# Side-chain swaps in a minibinder against an acyl-CoA transferase

The target was an acyl-CoA transferase from a Gammaproteobacteria bacterium, possibly a single domain of it: MKNMFSTSCCTTPEEIRALLERAEDAVPQPRREREKPSVALVLHGPEIDIFAIGNYAKYKDIVDLAAKLDAYGIIDVKMCLSTMRRRGLDDDDVPPFVELVPYGPDEIERLKREGYIYL

The starting design was a 63-residue minibinder: SVSLKEIKKAARKFSGVSDSIIEKFENEDLSEEEIERLIDRLFWHLNYFLYLLKFYIEKRKEQ

Modelled complex:
Amino acid sequence: MKNMFSTSCCTTPEEIRALLERAEDAVPQPRREREKPSVALVLHGPEIDIFAIGNYAKYKDIVDLAAKLDAYGIIDVKMCLSTMRRRGLDDDDVPPFVELVPYGPDEIERLKREGYIYL
Amino acid sequence: SVSLKEIKKAARKFSGVSDSIIEKFENEDLSEEEIERLIDRLFWHLNYFLYLLKFYIEKRKEQ
């Protein structure tokens, strides 16, 4: 069983970095297929600011690592549109690898139905 | 797996962002903060495109 997801309205930058590093370490290289990521990260609270354009200089290492892992099919970063609207962010204010989902809690339930295990 | 279609899409997006930035420089009086943000957006798209390309090349070397 390899499909996991993580989400928290209180997740710190350090916790996200640790998750990303664990995901990278857990996947044998080379990656044969990008069809289904091992970890889905669902952002639906204040932690979405880590991935916002205005904070990139501050969280560059985290965002760049997420870009690499997403491109390699190791993680899938998902962000709640509802939370983005409330915080004044539009589509161009977040990185291109981020998948926008209408409502984070619904996406979490969908991942559970697909067999993802909550971390 | 990463496909050439996916890489082409990312390359086109990066190119479009580049053109948009140039247009803004030509038509707008941008603050230092706005300029920094545009450059950061460019890094986002470039980095993702390059990581996709790197992964594709690494995959080919394993075959």

The site ran from the target's Ile53 and Tyr56, past a stretch from Asp92 to Phe97, to a helix bearing Asp64, Lys68, Asp70, Ala71 and Tyr72. The binder met it mainly with its second helix. All structures and binding changes here came from computer prediction, with nothing measured at the bench. Each mutant was made from, and compared with, the best design so far, called the reference.

## 1. D40E and W44G

Together, D40E and W44G left predicted binding about the same. The binder's Trp44 had lain against the target's Ala52, Ile53, Tyr56 and Asp93 through Pro96, while Asp40 had rested on Tyr56. Their replacements only grazed the target. The binder shifted, however, bringing Lys9 and Lys13 of its first helix onto target Pro96, with Lys13 also hydrogen-bonding to the backbone of target Asp91. That rearrangement may have offset the missing indole. The starting design remained the reference.

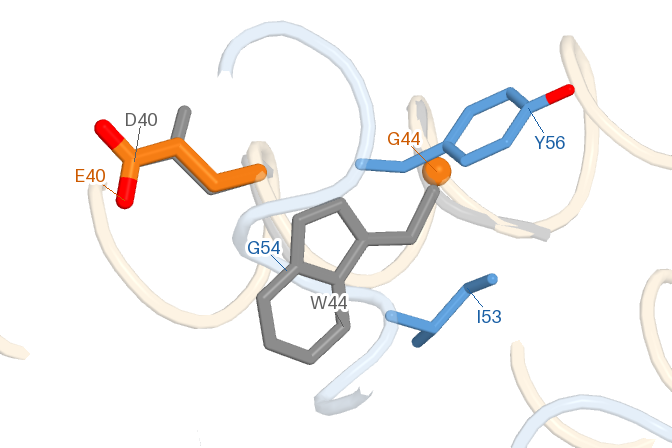
W44G and D40E, with the old binder laid onto the new pose, showing old side chains in gray, new ones in orange and target Ile53, Gly54 and Tyr56 in blue. Dashes in these pictures mark polar contacts in a single prediction; the text counts only contacts that most of the models share.

## 2. F55L

The F55L swap was predicted to diminish binding. Phe55, late in the second helix, had reached the target's Arg31, Arg34 and Tyr72. Leucine kept only Tyr72, and the salt bridge from binder Glu6 to target Arg34 disappeared. The smaller side chain probably gave up reach without offering anything in return.

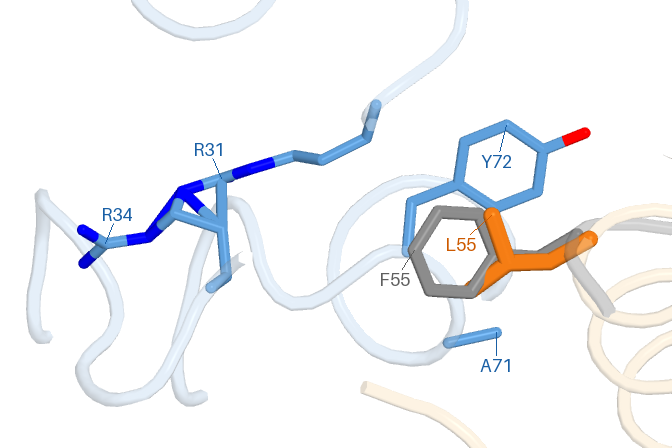
F55L beside target Arg31, Arg34, Ala71 and Tyr72.

## 3. Y51W

Y51W gave a better predicted binder and became the reference. The tryptophan stayed against target Lys68 and Tyr72, though it lost the tyrosine's contact with Ala67. Elsewhere, binder Phe43 settled onto target Tyr56 and binder Tyr48 onto target Asp70, while binder Asn47 lost its hydrogen bond to target Asp64. The broader ring may have better covered the lysine's aliphatic stem and the neighbouring tyrosine, or the benefit may have come from the adjustments along the helix.

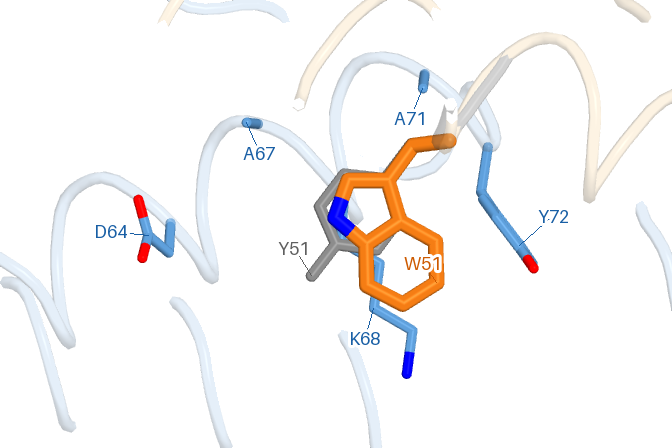
Y51W among target Asp64, Ala67, Lys68, Ala71 and Tyr72.

## 4. F14Y

Predicted binding was essentially unchanged by F14Y, and the swap was not kept. Neither ring at this first-helix position made a lasting contact with the target, so the added hydroxyl had no evident partner there.

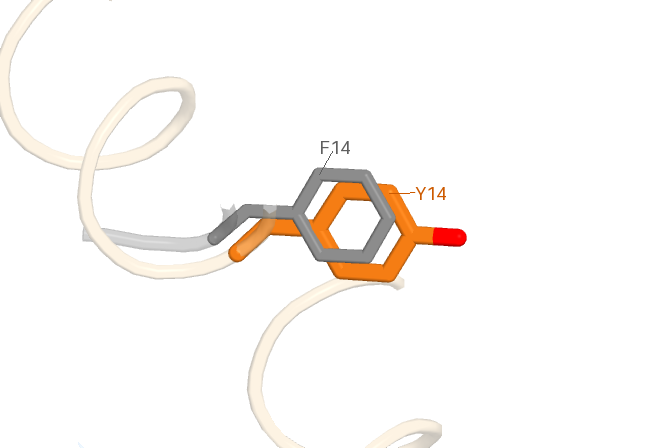
F14Y, with no target residue near enough to be drawn.

## 5. I7V and K54Q

The mutant carrying I7V and K54Q was predicted to bind about as well as the reference, which stayed in place. Position 7, in the first helix, had no consistent target contact before or after, and glutamine at 54 merely brushed target Tyr72, as lysine had. Binder Arg41 slipped off target Ile53 at no apparent cost.

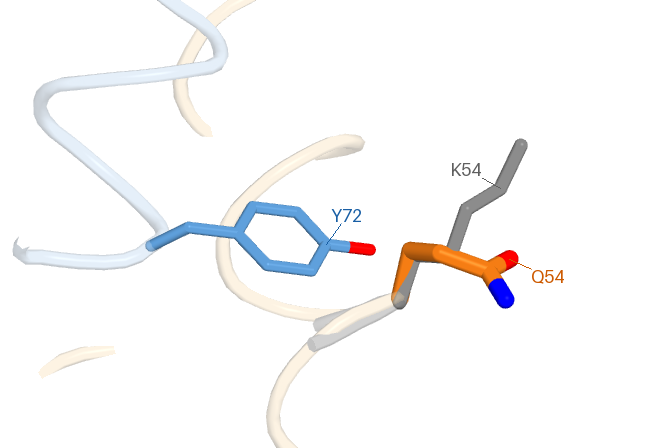
K54Q next to target Tyr72.

## 6. D40E

On its own, D40E made no appreciable difference to predicted binding and was left behind. Both acids leaned on target Tyr56, so an extra methylene with the same charge seemed to add little.

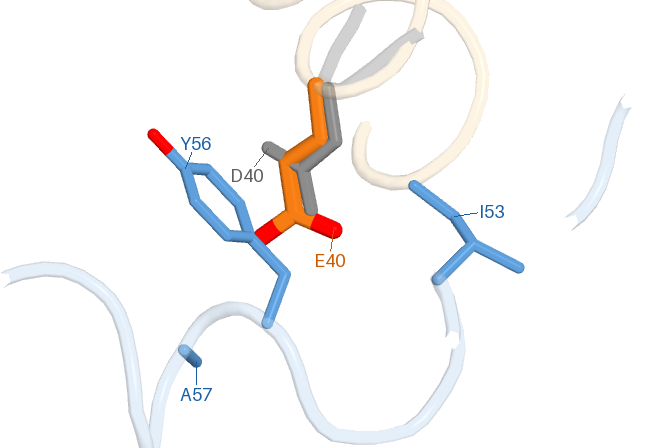
D40E near target Ile53, Tyr56 and Ala57.

## 7. D40H and F55R

Pairing D40H with F55R was predicted to boost binding, and both swaps entered the reference. His40 kept the contact with target Tyr56 and added Ile53. Arg55 lay against target Tyr72, by then the phenylalanine's only steady partner, and also hydrogen-bonded to the backbone of target Ala71. Binder Arg41 moved its packing from target Ile53 to Asp92.

A histidine ring plausibly suited the hydrophobic patch better than a carboxylate, and arginine combined a long stem for packing with a tip able to donate to a carbonyl. Neither swap was tested alone, so the credit could not be divided.

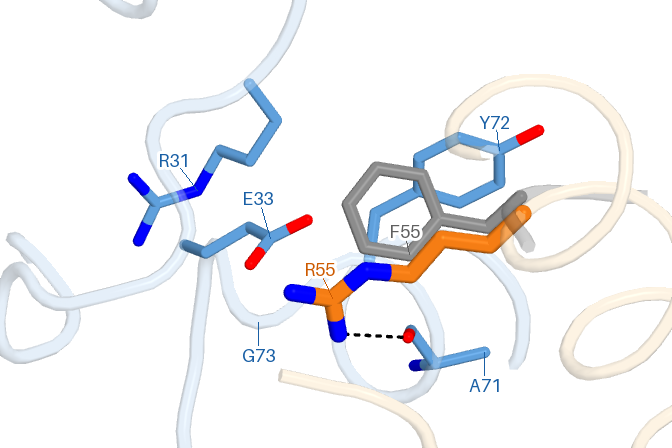
F55R with target Arg31, Glu33, Ala71, Tyr72 and Gly73.

## 8. S1E and W44S

With S1E and W44S, the mutant was a far poorer predicted binder. It could not be placed reliably on the target, leaving no new contacts to interpret. Binder Ser1 had only skimmed target Glu33, whereas Trp44 had bridged the target's Ile53 and Tyr56 to the loop holding Pro95 and Pro96. Trading that ring for a small polar group was the likelier cause, although the swaps were not separated.

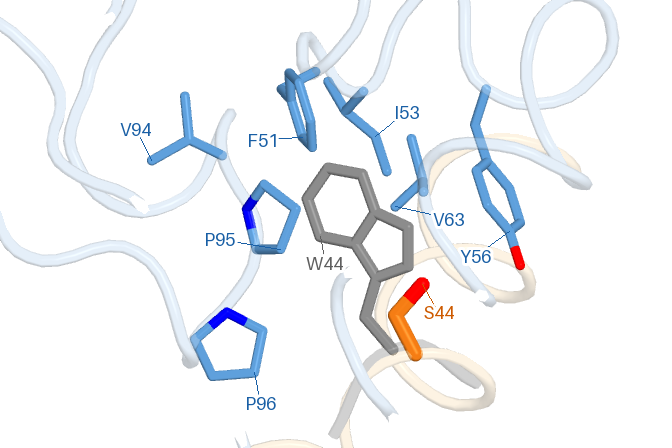
W44S, with the mutant laid onto the earlier design's pose, among target Phe51, Ile53, Tyr56, Val63, Val94, Pro95 and Pro96.

## 9. K54Q

Tried alone, K54Q was neutral for predicted binding and was not retained. Either side chain made only glancing contact with target Tyr72, suggesting that the lysine's positive charge contributed little.

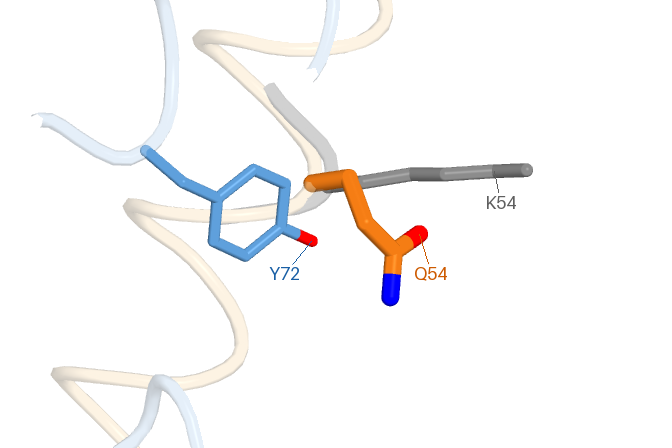
K54Q alongside target Tyr72.

## 10. I7V and F43I

A better predicted binder came from combining I7V and F43I, and it became the reference. Val7, like the isoleucine before it, had no regular target partner. Ile43 took over the phenylalanine's place on target Tyr56, and binder Arg41 regained target Ile53. I7V had done nothing evident in an earlier pairing, which hinted that the compact, branched Ile43 let the helix sit better. F43I was never isolated, though, and the contacts did not clearly explain the gain.

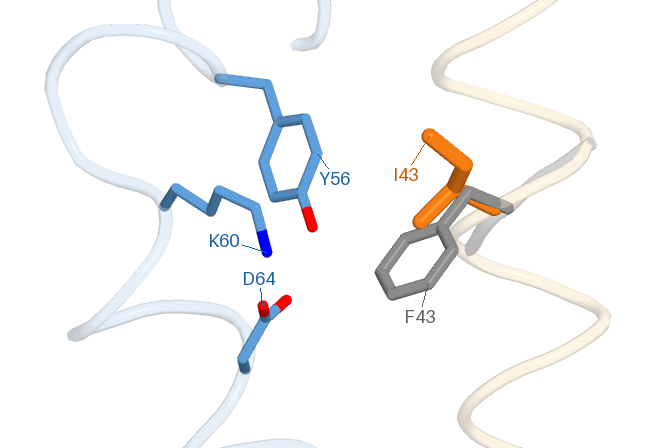
F43I near target Tyr56, Lys60 and Asp64.

## 11. R41N

R41N was predicted to diminish binding. The arginine had stretched along target Ile53 and Asp92 and donated a hydrogen bond to the Asp92 backbone. Asparagine, apparently too short to do the same, retained just a faint touch on Ile53. A new contact between binder His40 and target Ala57 did not make up the difference.

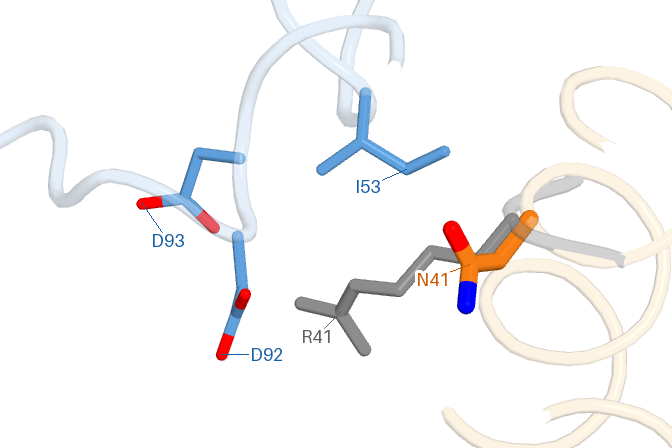
R41N beside target Ile53, Asp92 and Asp93.

## 12. W51A and E58A

The double swap W51A and E58A produced a poorer predicted binder. Ala51 scarcely reached target Lys68 and Tyr72, which the tryptophan had covered, and Ala58 lost the glutamate's hydrogen bond and packing with Tyr72. Binder Glu62 picked up target Arg31, while binder Arg41 left target Ile53. Both swaps stripped contact from Tyr72, so either or both could have been responsible.

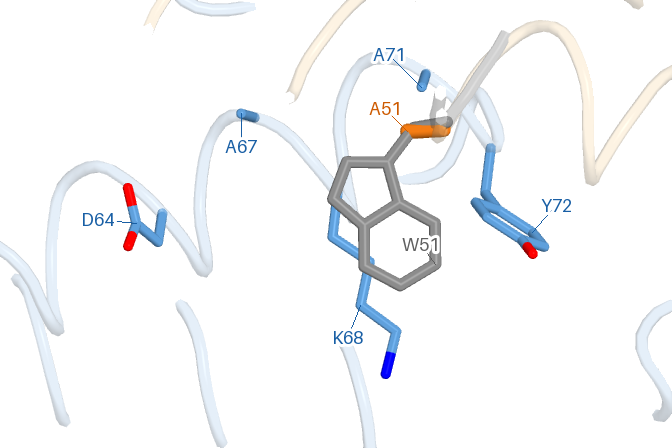
W51A facing target Asp64, Ala67, Lys68, Ala71 and Tyr72.

## 13. Y48F and E58M

Binding was predicted to diminish with Y48F and E58M. Phe48 still sat against target Ala71, Pro96 and Phe97, but without the hydroxyl it neither hydrogen-bonded to Asp70 nor rested against it. Met58 failed to hold target Tyr72, and binder Arg41 again left target Ile53. Polar tips seemed to matter at one or both positions, since each nonpolar replacement removed a hydrogen bond.

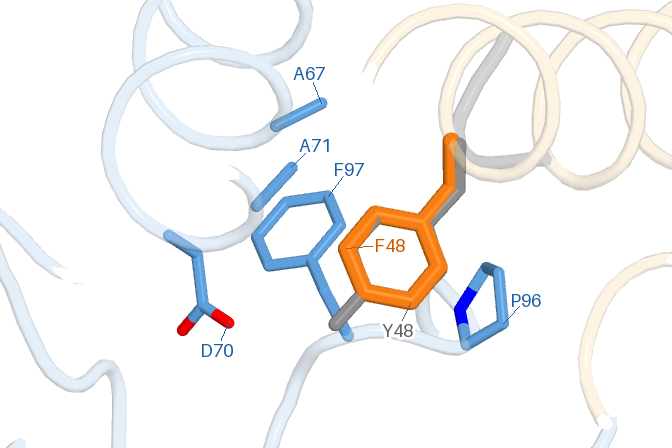
Y48F among target Ala67, Asp70, Ala71, Pro96 and Phe97.

## 14. R41K and K54E

The R41K and K54E mutant was a poorer predicted binder. Lys41 preserved the charge and the contact with target Ile53 but lost Asp92, backbone hydrogen bond included. Glu54 gained packing and a hydrogen bond with target Tyr72, yet binder Trp51 and Glu58 both stopped lying against that ring. Binder His40 and Trp51 picked up target Ala57 and Ala67, respectively. The loss at Asp92 echoed R41N, although Glu54 may also have displaced better partners from Tyr72.

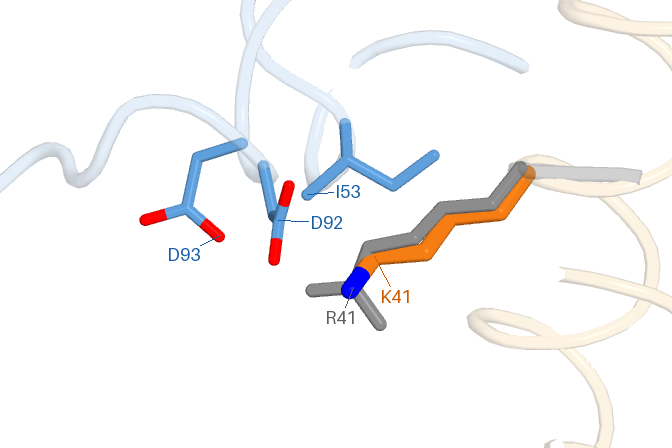
R41K with target Ile53, Asp92 and Asp93.

## 15. N47Q

N47Q left predicted binding about level, and the reference stood. Where asparagine had hardly reached target Asp64, the longer glutamine lay against it and formed a hydrogen bond. Meanwhile, binder Arg41, Ile43 and Tyr48 lost their packing with target Ile53, Tyr56 and Asp70, respectively, perhaps cancelling the gain.

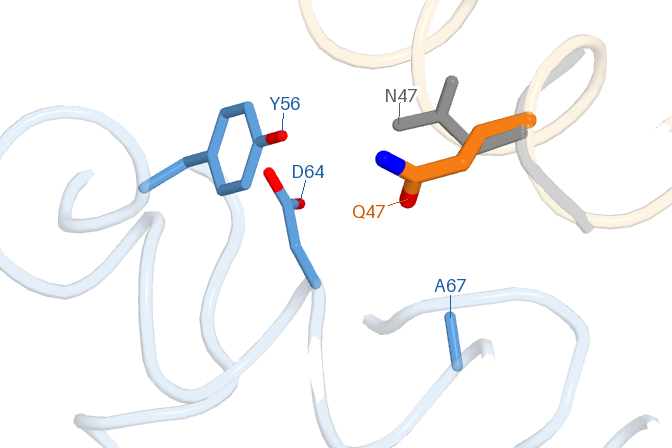
N47Q near target Tyr56, Asp64 and Ala67.

## 16. E23D and W44G

E23D with W44G was predicted to diminish binding sharply. Position 23, in the first helix, had no stable target contact with either acid. Gly44 only grazed target Ile53 and Tyr56, giving up the tryptophan's broad footprint, and the binder adopted a different pose. The missing indole was the probable cause. W44G had been tolerated in the first mutant, but that was against a weaker predicted reference, and new first-helix contacts may have compensated there.

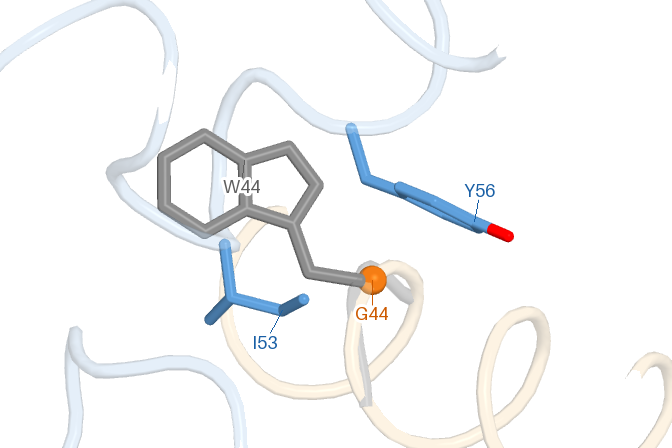
W44G, with the old binder laid onto the new pose, beside target Ile53 and Tyr56.

## The final design and what the target favored

The best design was mutant 10, carrying I7V, D40H, F43I, Y51W and F55R. It was a far better predicted binder than the start, with a confidently modelled interface.

Its sequence was: SVSLKEVKKAARKFSGVSDSIIEKFENEDLSEEEIERLIHRLIWHLNYFLWLLKRYIEKRKEQ

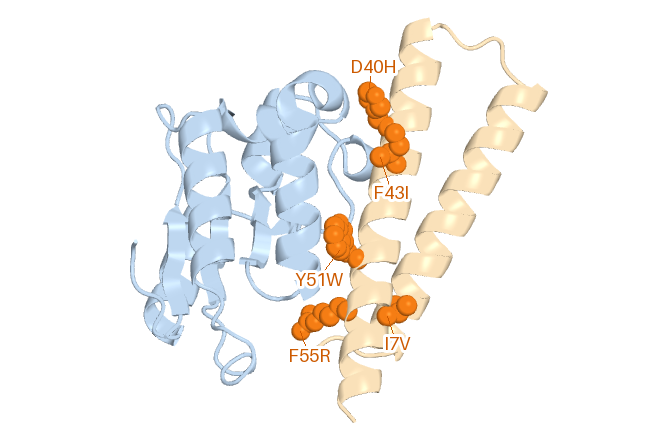
The final complex, with the target in pale blue, the binder in pale orange and side chains that differ from the start as orange spheres.

The predictions favored a helix with large aromatics in the middle of its binding face and long hydrogen-bonding side chains on either flank. At the centre, binder Trp44 spanned the surface from target Ile53 and Tyr56 to Pro96, with binder His45 also on that proline. Binder Tyr48 offered its ring to target Ala71, Pro96 and Phe97 and its hydroxyl to Asp70.

Toward one end, the preferred binder had histidine at 40 and isoleucine at 43 against target Tyr56, Arg37 on target Ile53, and an arginine at 41 reaching the target's Asp92 backbone. Toward the other, it surrounded target Tyr72 with Trp51, Arg55 and Glu58, while Leu52 and Arg55 engaged target Ala71. Support for the choices at 40, 43, 44, 48 and 58, and for arginine at 55, came from paired swaps and was correspondingly less certain.

The predictions argued against shrinking binder residues 41, 44 or 51, putting leucine at 55, or removing the polar tips of 48 and 58 together. Conservative swaps at 14, 47 and 54 offered little, and an added hydrogen bond brought no predicted benefit in the mutants that lost packing at several other positions.